User: The target is a glycosyltransferase from Holdemanella, possibly just one domain of it: MGAYDNCIILIPALQPDERLIQMIHGLHERGFHKIAVTDDGSSDDRQKYFQEVEIMGVKVIHHSKKMGKGVALRSALRLADEKIGESDFYITADCDGQYSPEDIEKVAKELLENPDCFVLGVRTYERKKVRK

The starting binder is a nanobody: QVKLQESGGGLVQPGESLTLSCAVSVRISDLFAVGWYRQAPGKQREMVASIKDDGTLYYLDSVKGRFTVSRDNTKNTVKLQMNSLKPEDTAIYYCNAYRYVGGRYYEYWGQGTQVTVSS

Structure prediction before any mutation:
């Protein structure tokens, strides 16, 4: 039983690069295995990154065009419900280098200390989101 | 515990071919994905080719059209056919497998086999 088995990480992605791969490796190393990614209409030359993370066990849903971060997060949440199952905590993160796997772990630890709420949050060089 | 054992590496000249083989200690049908990574000196390990349980394939852009990954579920082997080899393909090649059960991620690695393409 891993400490973060009750956490699902939701990642909206538009035009990702190798930093998405690095994020997934870092999350796996820290014990986060429930991850859903939305491809929010990325170009064909970016599809290799989504293919690679799918091989690593990440669930991916593709938009045919850019729909925006809010829609992308809702798509990732629906995908997680369908392919992973429900969880106590949901943590959102971007894959553009502003959020580290360490930052995500810090948020997860705070959520575990305050178990009475459903929280969508990201903590890095941007202001924390508490809910969606 | 999943054990992976590579074979087939060696020294070749540019343009030649090699076949890498990986013996897997469990049924490949029980694995989420099997495939190959490589690591050249001073570089990060990179996914070269992989095949998911549903048959979905991945190939690194620089090897696409030259390398073919395959699996034999009866013999529990994973193979990498490497054609038109180039000096930049020189690396240690690792057999790799993923198992995804109950929302948990499990990753397995072989010991590696050296492939050297002389310049």

Where does it sit?

Expert: All structures and outcomes here are computed, and none has been confirmed by experiment. Numbering runs sequentially along each chain, without an antibody scheme.

The nanobody gathers framework Met47, CDR2 residues Ser50, Lys52 and Tyr58, and CDR3 residue Tyr98 around Ile55, on a target helix. Phe32 in CDR1 rests on target Gly57. Further along CDR3, Arg104 forms a salt bridge with target Asp5, and Tyr105 lies against target His28 and His33.

User: With that as the working design, what does Y58F+R104F do?

Expert: Predicted affinity decreases sharply. Binder Tyr58 lay against target Gln51 and Ile55, and Arg104 paired with target Asp5, but the mutant cannot be placed reliably. A hydroxyl and a positive charge disappear together, so neither takes the blame alone.

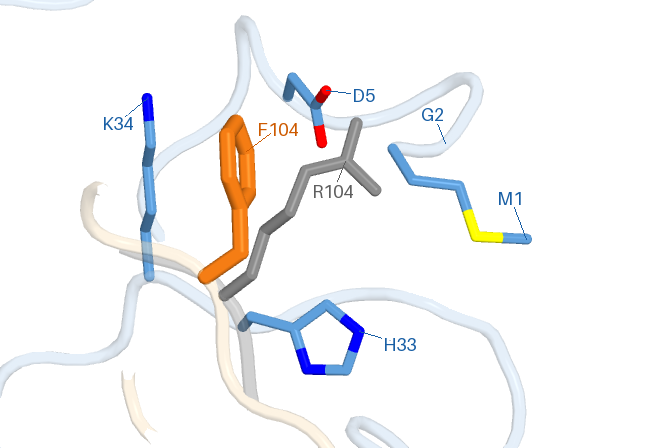
R104F near target Asp5, His33 and Lys34, with the old side chain gray, the new one orange and target residues blue. The close-ups each come from a single predicted structure, whose polar contacts are dashed; the text counts only contacts that most of the models share.

User: What about G102A in CDR3?

Expert: Predicted affinity is essentially unchanged. Neither glycine nor alanine keeps a contact with the target, so the added methyl seems to have nothing to engage. Gly102 stays.

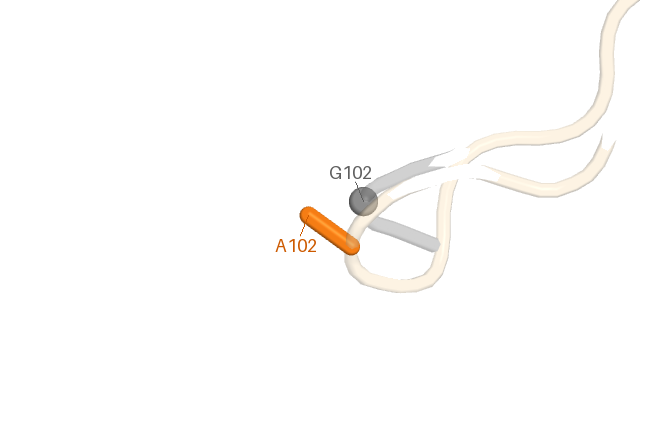
G102A, with no target residue near enough to draw.

User: And R104S?

Expert: This mutant is predicted to bind more weakly. Serine is too short and uncharged to replace the salt bridge to target Asp5, and no dependable binding arrangement emerges. That suggests the charge pair helps anchor CDR3.

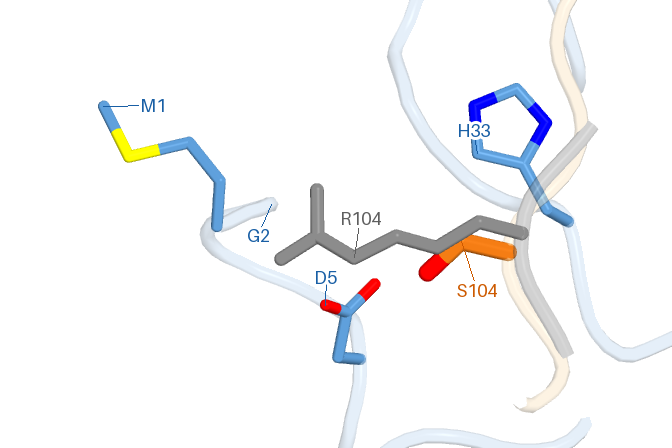
R104S beside target Asp5 and His33.

User: How does F32L fare?

Expert: It is inferior by the score. The binder's Phe32 ring covered target Gly57, whereas with leucine the nanobody's position is uncertain. A flat ring may suit the exposed backbone of glycine, at least in this design.

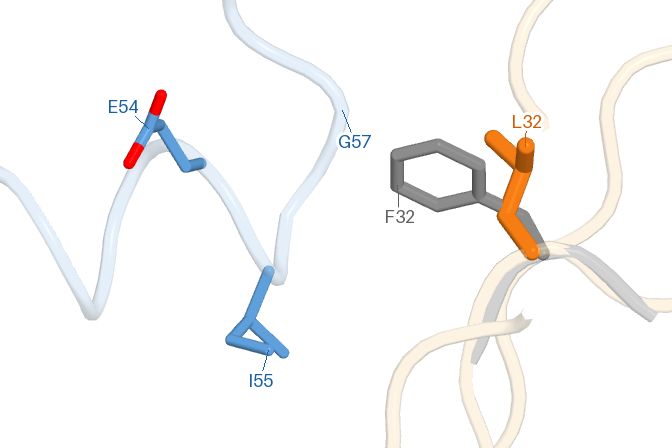
F32L with target Glu54, Ile55 and Gly57.

User: What happens with Y105N?

Expert: Predicted affinity increases, and Y105N enters the working design. Tyrosine leaned on target His28 and His33. Asn105 instead hydrogen-bonds through its backbone to target His33, bonds to the backbone of Met56 and nestles against Gly57. A smaller polar residue may let CDR3 approach closely enough to make these bonds.

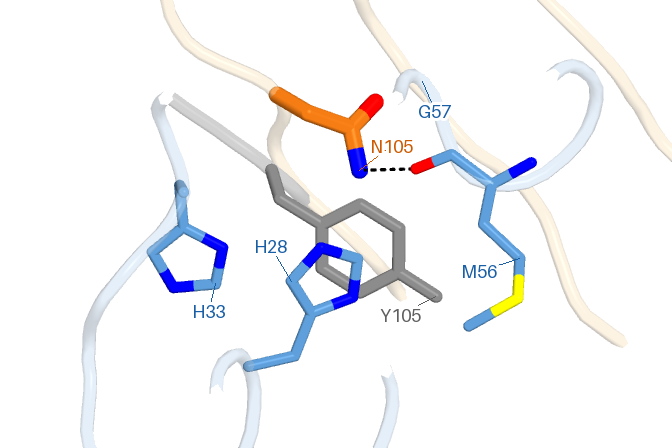
Y105N among target His28, His33, Met56 and Gly57.

User: What about E107Q, also in CDR3?

Expert: It is expected to reduce affinity. Binder Glu107 only grazes target His28, and glutamine similarly brushes His25. The substitution removes a negative charge, but such faint contacts do not explain the loss.

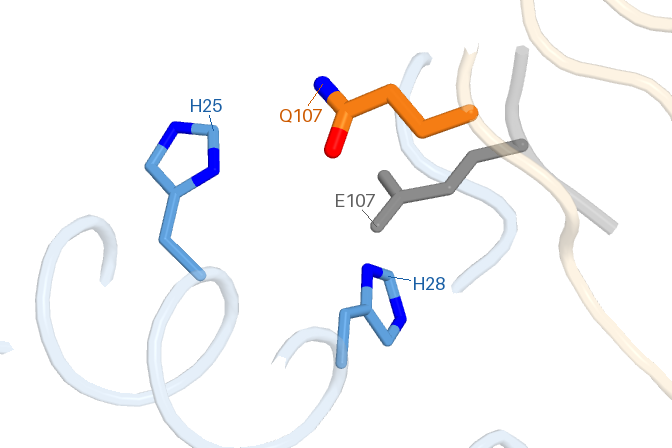
E107Q near target His25 and His28.

User: And N105L+E107Q?

Expert: The pair is predicted to destabilize the complex severely. No reliable pose remains, and leucine's side chain cannot reproduce the hydrogen bond from Asn105 to the backbone of target Met56. Since E107Q alone costs less, leucine probably adds to the damage.

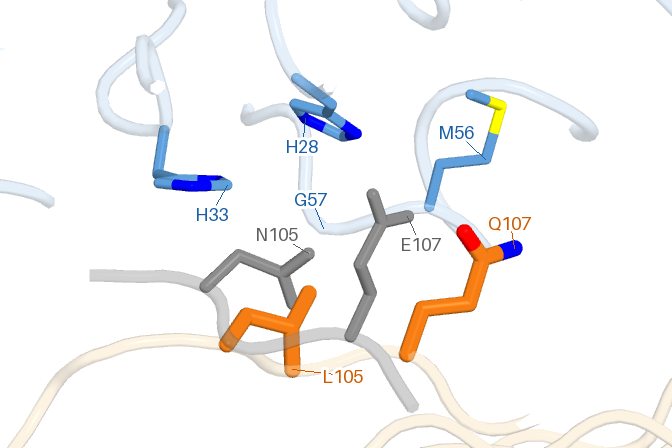
N105L+E107Q with target His28, His33, Met56 and Gly57.

User: What does A33Y+R104N give?

Expert: Much weaker predicted binding. Ala33 in the binder's CDR1 skimmed target Ile55, while Arg104 paired with target Asp5 and lay on His33. The mutant has no trustworthy placement. Crowding by tyrosine and loss of the charge are both plausible causes.

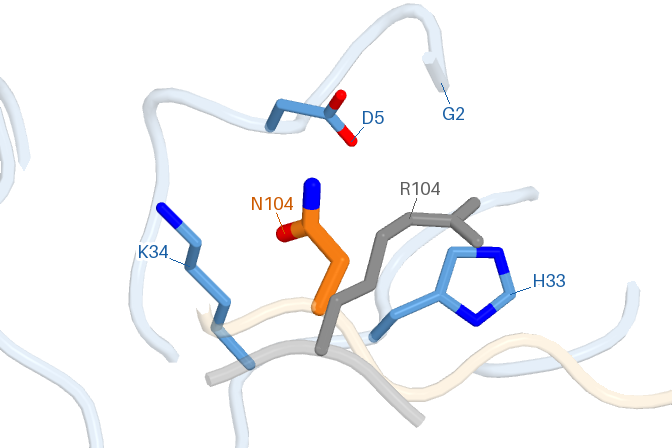
R104N beside target Asp5, His33 and Lys34.

User: How about S50I in CDR2?

Expert: Predicted affinity decreases. Both serine and isoleucine contact target Ile55, and binder Tyr37 even gains packing and a hydrogen bond with target Glu52. The contacts leave the decline unexplained, though a branched side chain may fit awkwardly here.

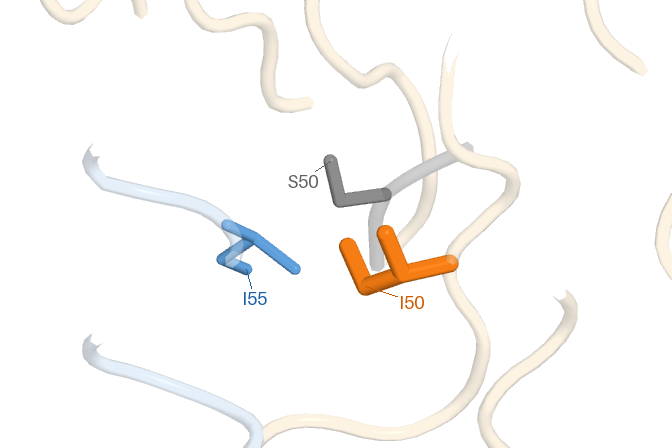
S50I against target Ile55.

User: What does G103R do in CDR3?

Expert: By the score, it is inferior. Glycine lightly touched target His33, Lys34 and Ile84. Arginine lies against Ile84 and hydrogen-bonds to its backbone, while binder Tyr100 gains a bond to target Lys59. These gains may be outweighed by losing glycine's backbone freedom.

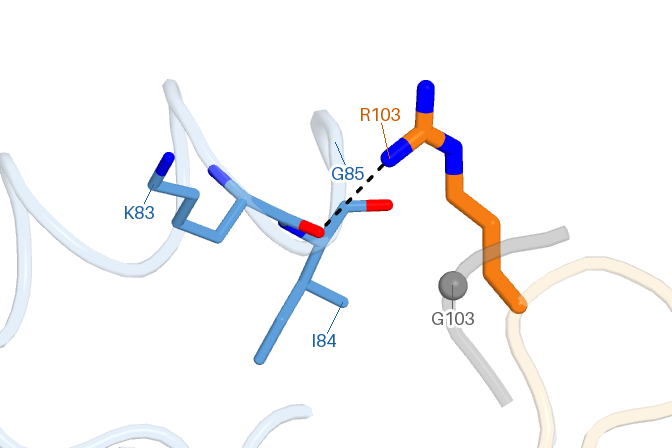
G103R near target Lys83, Ile84 and Gly85.

User: And E107P?

Expert: This mutant is predicted to bind far more tightly, so E107P joins Y105N in the working design. Where glutamate hardly reached target His28, proline sits against it. Binder Arg104 adds packing with target Asp5 and Lys34, and Asn105 gains a hydrogen bond between its backbone and that of target His33. Proline's rigid ring may both supply a nonpolar surface and hold CDR3 in a suitable shape.

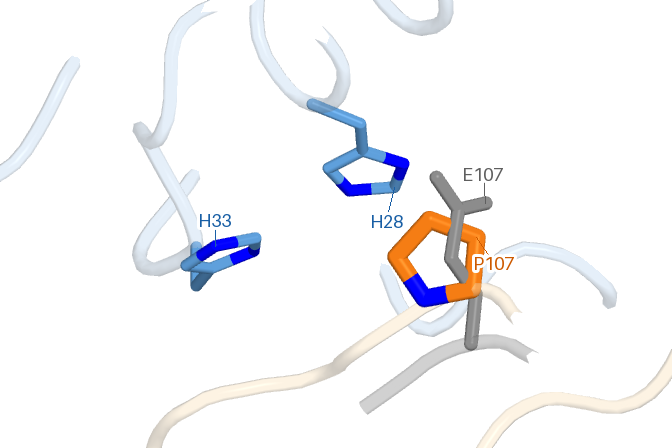
E107P beside target His28 and His33.

User: What about S50F?

Expert: It is expected to reduce affinity greatly. Serine only brushes target Ile55 in the working design, and phenylalanine presses against it. However, binder Phe32 loses target Ile55, Tyr100 loses target Lys59, and the bond between the backbones of Asn105 and target His33 disappears. Together with S50I, this suggests that bulk here disturbs the wider fit.

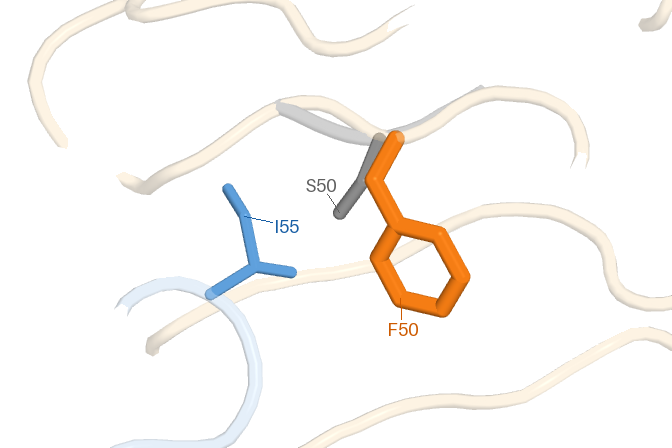
S50F against target Ile55.

User: How does R104S+N105R come out?

Expert: It is far inferior by the score. The old residues tied CDR3 to target Asp5, His33, Lys34, Met56 and Gly57, and the mutant finds no convincing pose. Moving arginine one position along apparently cannot replace the salt bridge, and it may crowd the space asparagine occupied.

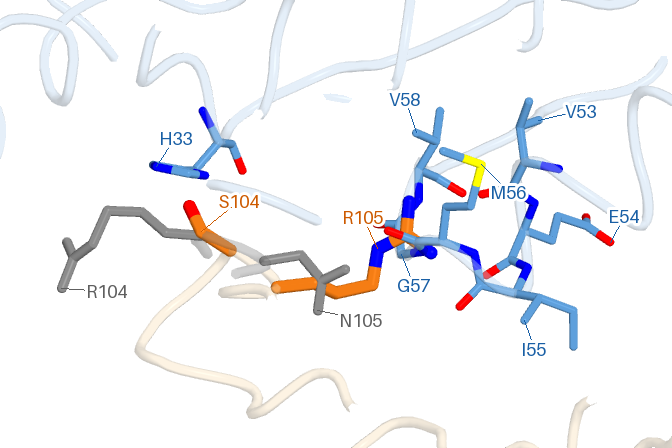
R104S+N105R laid onto the earlier design's pose, near target His33, Ile55, Met56 and Gly57.

User: And D53N+N105S?

Expert: The pair is predicted to stabilize the complex, and both substitutions are carried forward alongside E107P. Binder position 53, in CDR2, has no persistent target contact either way. Ser105 keeps asparagine's hydrogen bonds to target His33 and Met56 and its contact with Gly57, while binder Tyr100 now also reaches Gly57. Serine may do the same job in less space, but its contribution cannot be separated from that of D53N.

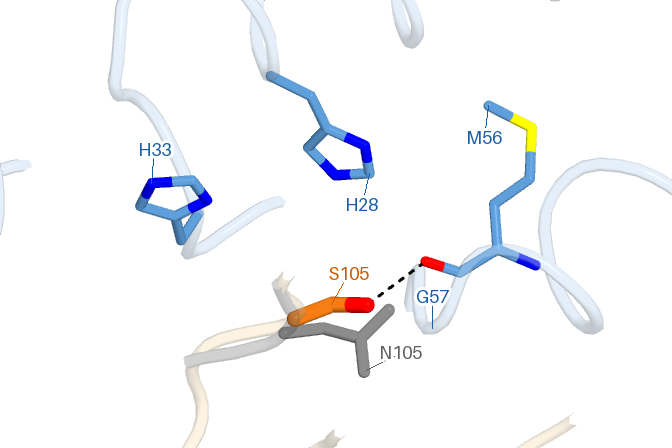
N105S among target His28, His33, Met56 and Gly57.

User: What does S105Y do, restoring the starting residue?

Expert: Predicted affinity decreases. Tyrosine contacts target His28, Met56 and Gly57 and keeps a bond from its backbone to His33, but the bonds to the backbones of His33 and Met56 vanish. The nanobody shifts: its Tyr37 moves from target His25 to Glu52 and Ile55, and its Tyr100 leaves target Gly57 and Lys59. This again points to a small polar residue at 105.

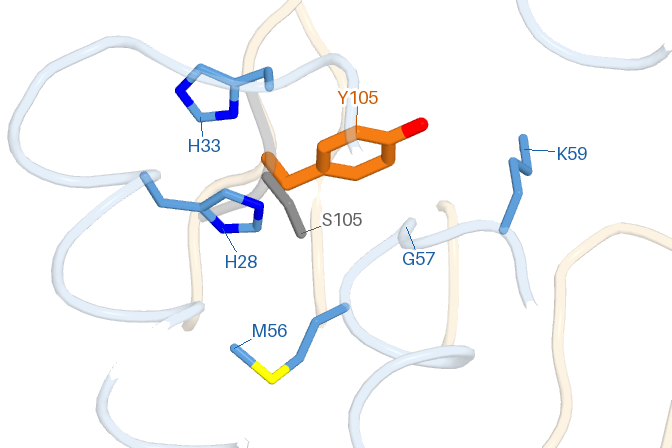
S105Y with the old binder laid onto the new pose, near target His28, His33, Met56, Gly57 and Lys59.

User: What about F32L on this working design?

Expert: This time the score is about level, and Phe32 stays. The ring rests on target Ile55 and Gly57, whereas leucine only skims Glu54 through Gly57, and binder Arg104 loses its salt bridge to target Asp5. The contacts do not explain this tolerance, though the altered CDR3 may compensate.

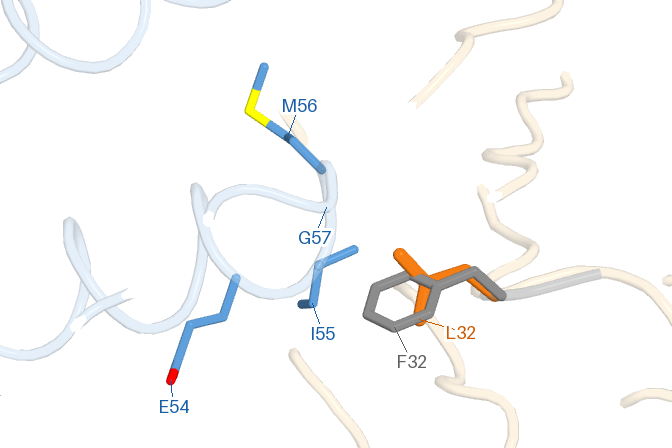
F32L with target Glu54, Ile55, Met56 and Gly57.

User: How does A33W+R104Y fare?

Expert: It is predicted to bind much more weakly. Binder Ala33 just reached target Ile55, and Arg104 engaged target Asp5, His33 and Lys34. With the two aromatics, the placement becomes unreliable. As with A33Y+R104N, added bulk and lost charge come together, so either could be responsible.

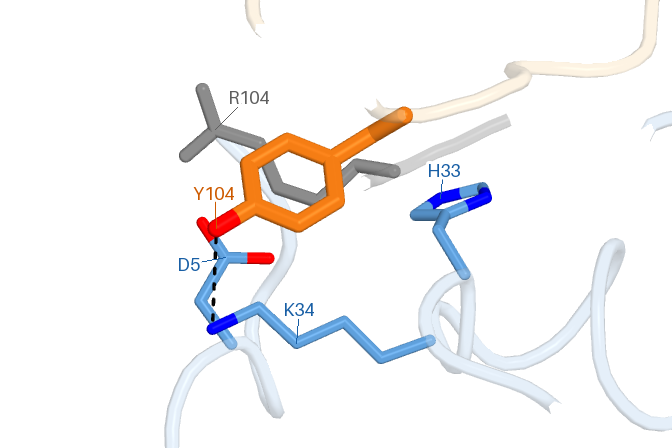
R104Y beside target Asp5, His33 and Lys34.

User: And P107H?

Expert: Predicted affinity decreases steeply. Proline lay against target His28, while histidine leaves the complex without a well-defined pose. A ring in the side chain seems insufficient, which fits a role for proline's backbone constraint.

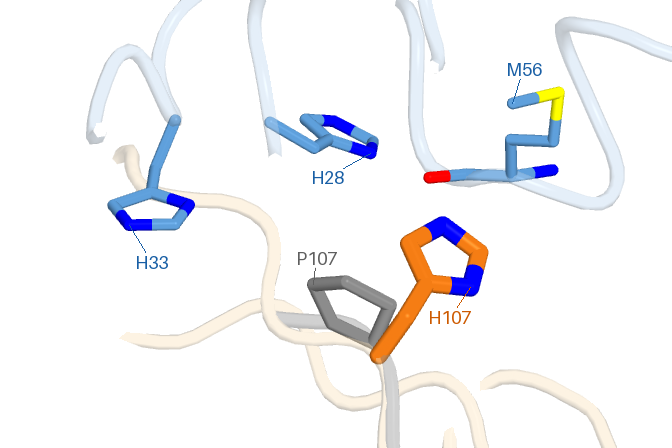
P107H laid onto the earlier design's pose, near target His28, His33 and Met56.

User: Which design comes out best overall?

Expert: The one carrying D53N+Y105S+E107P, which is far superior to the start by the score and has a confidently predicted interface: QVKLQESGGGLVQPGESLTLSCAVSVRISDLFAVGWYRQAPGKQREMVASIKNDGTLYYLDSVKGRFTVSRDNTKNTVKLQMNSLKPEDTAIYYCNAYRYVGGRSYPYWGQGTQVTVSS

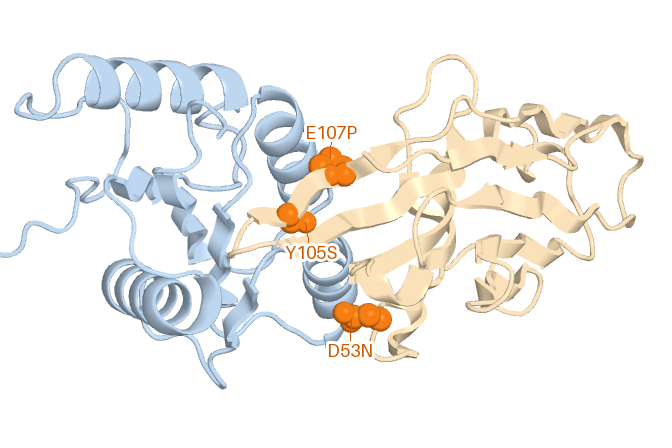
The whole final complex, with the target pale blue, the binder pale orange and the side chains of D53N+Y105S+E107P as orange spheres.

User: So what does this target want from a binder?

Expert: The predictions favor a CDR3 fitted closely against target His28, His33, Met56 and Gly57. That means proline at binder position 107 and a small hydrogen-bonding residue, serine or asparagine, at 105. They also favor arginine at 104, facing target Asp5, and glycine over arginine at 103.

Around target Ile55, the favored design keeps the packing surfaces of binder Phe32, Met47, Lys52 and Tyr58, with a small serine at 50. Binder Tyr98 covers target Met56, and Tyr100 covers target Gly57 and Lys59. The framework contributes too: Tyr37 and Trp109 meet target His25, Gln44 hydrogen-bonds to target Gln22, and Asp61 pairs with target Lys48.

The predictions disfavor bulk at binder positions 50 and 105, and replacing Arg104 or Pro107. Large aromatics at binder position 33 are suspect, although they appear only alongside the loss of Arg104. Extra contacts alone are a poor guide, since S50I and G103R both add some while lowering predicted affinity.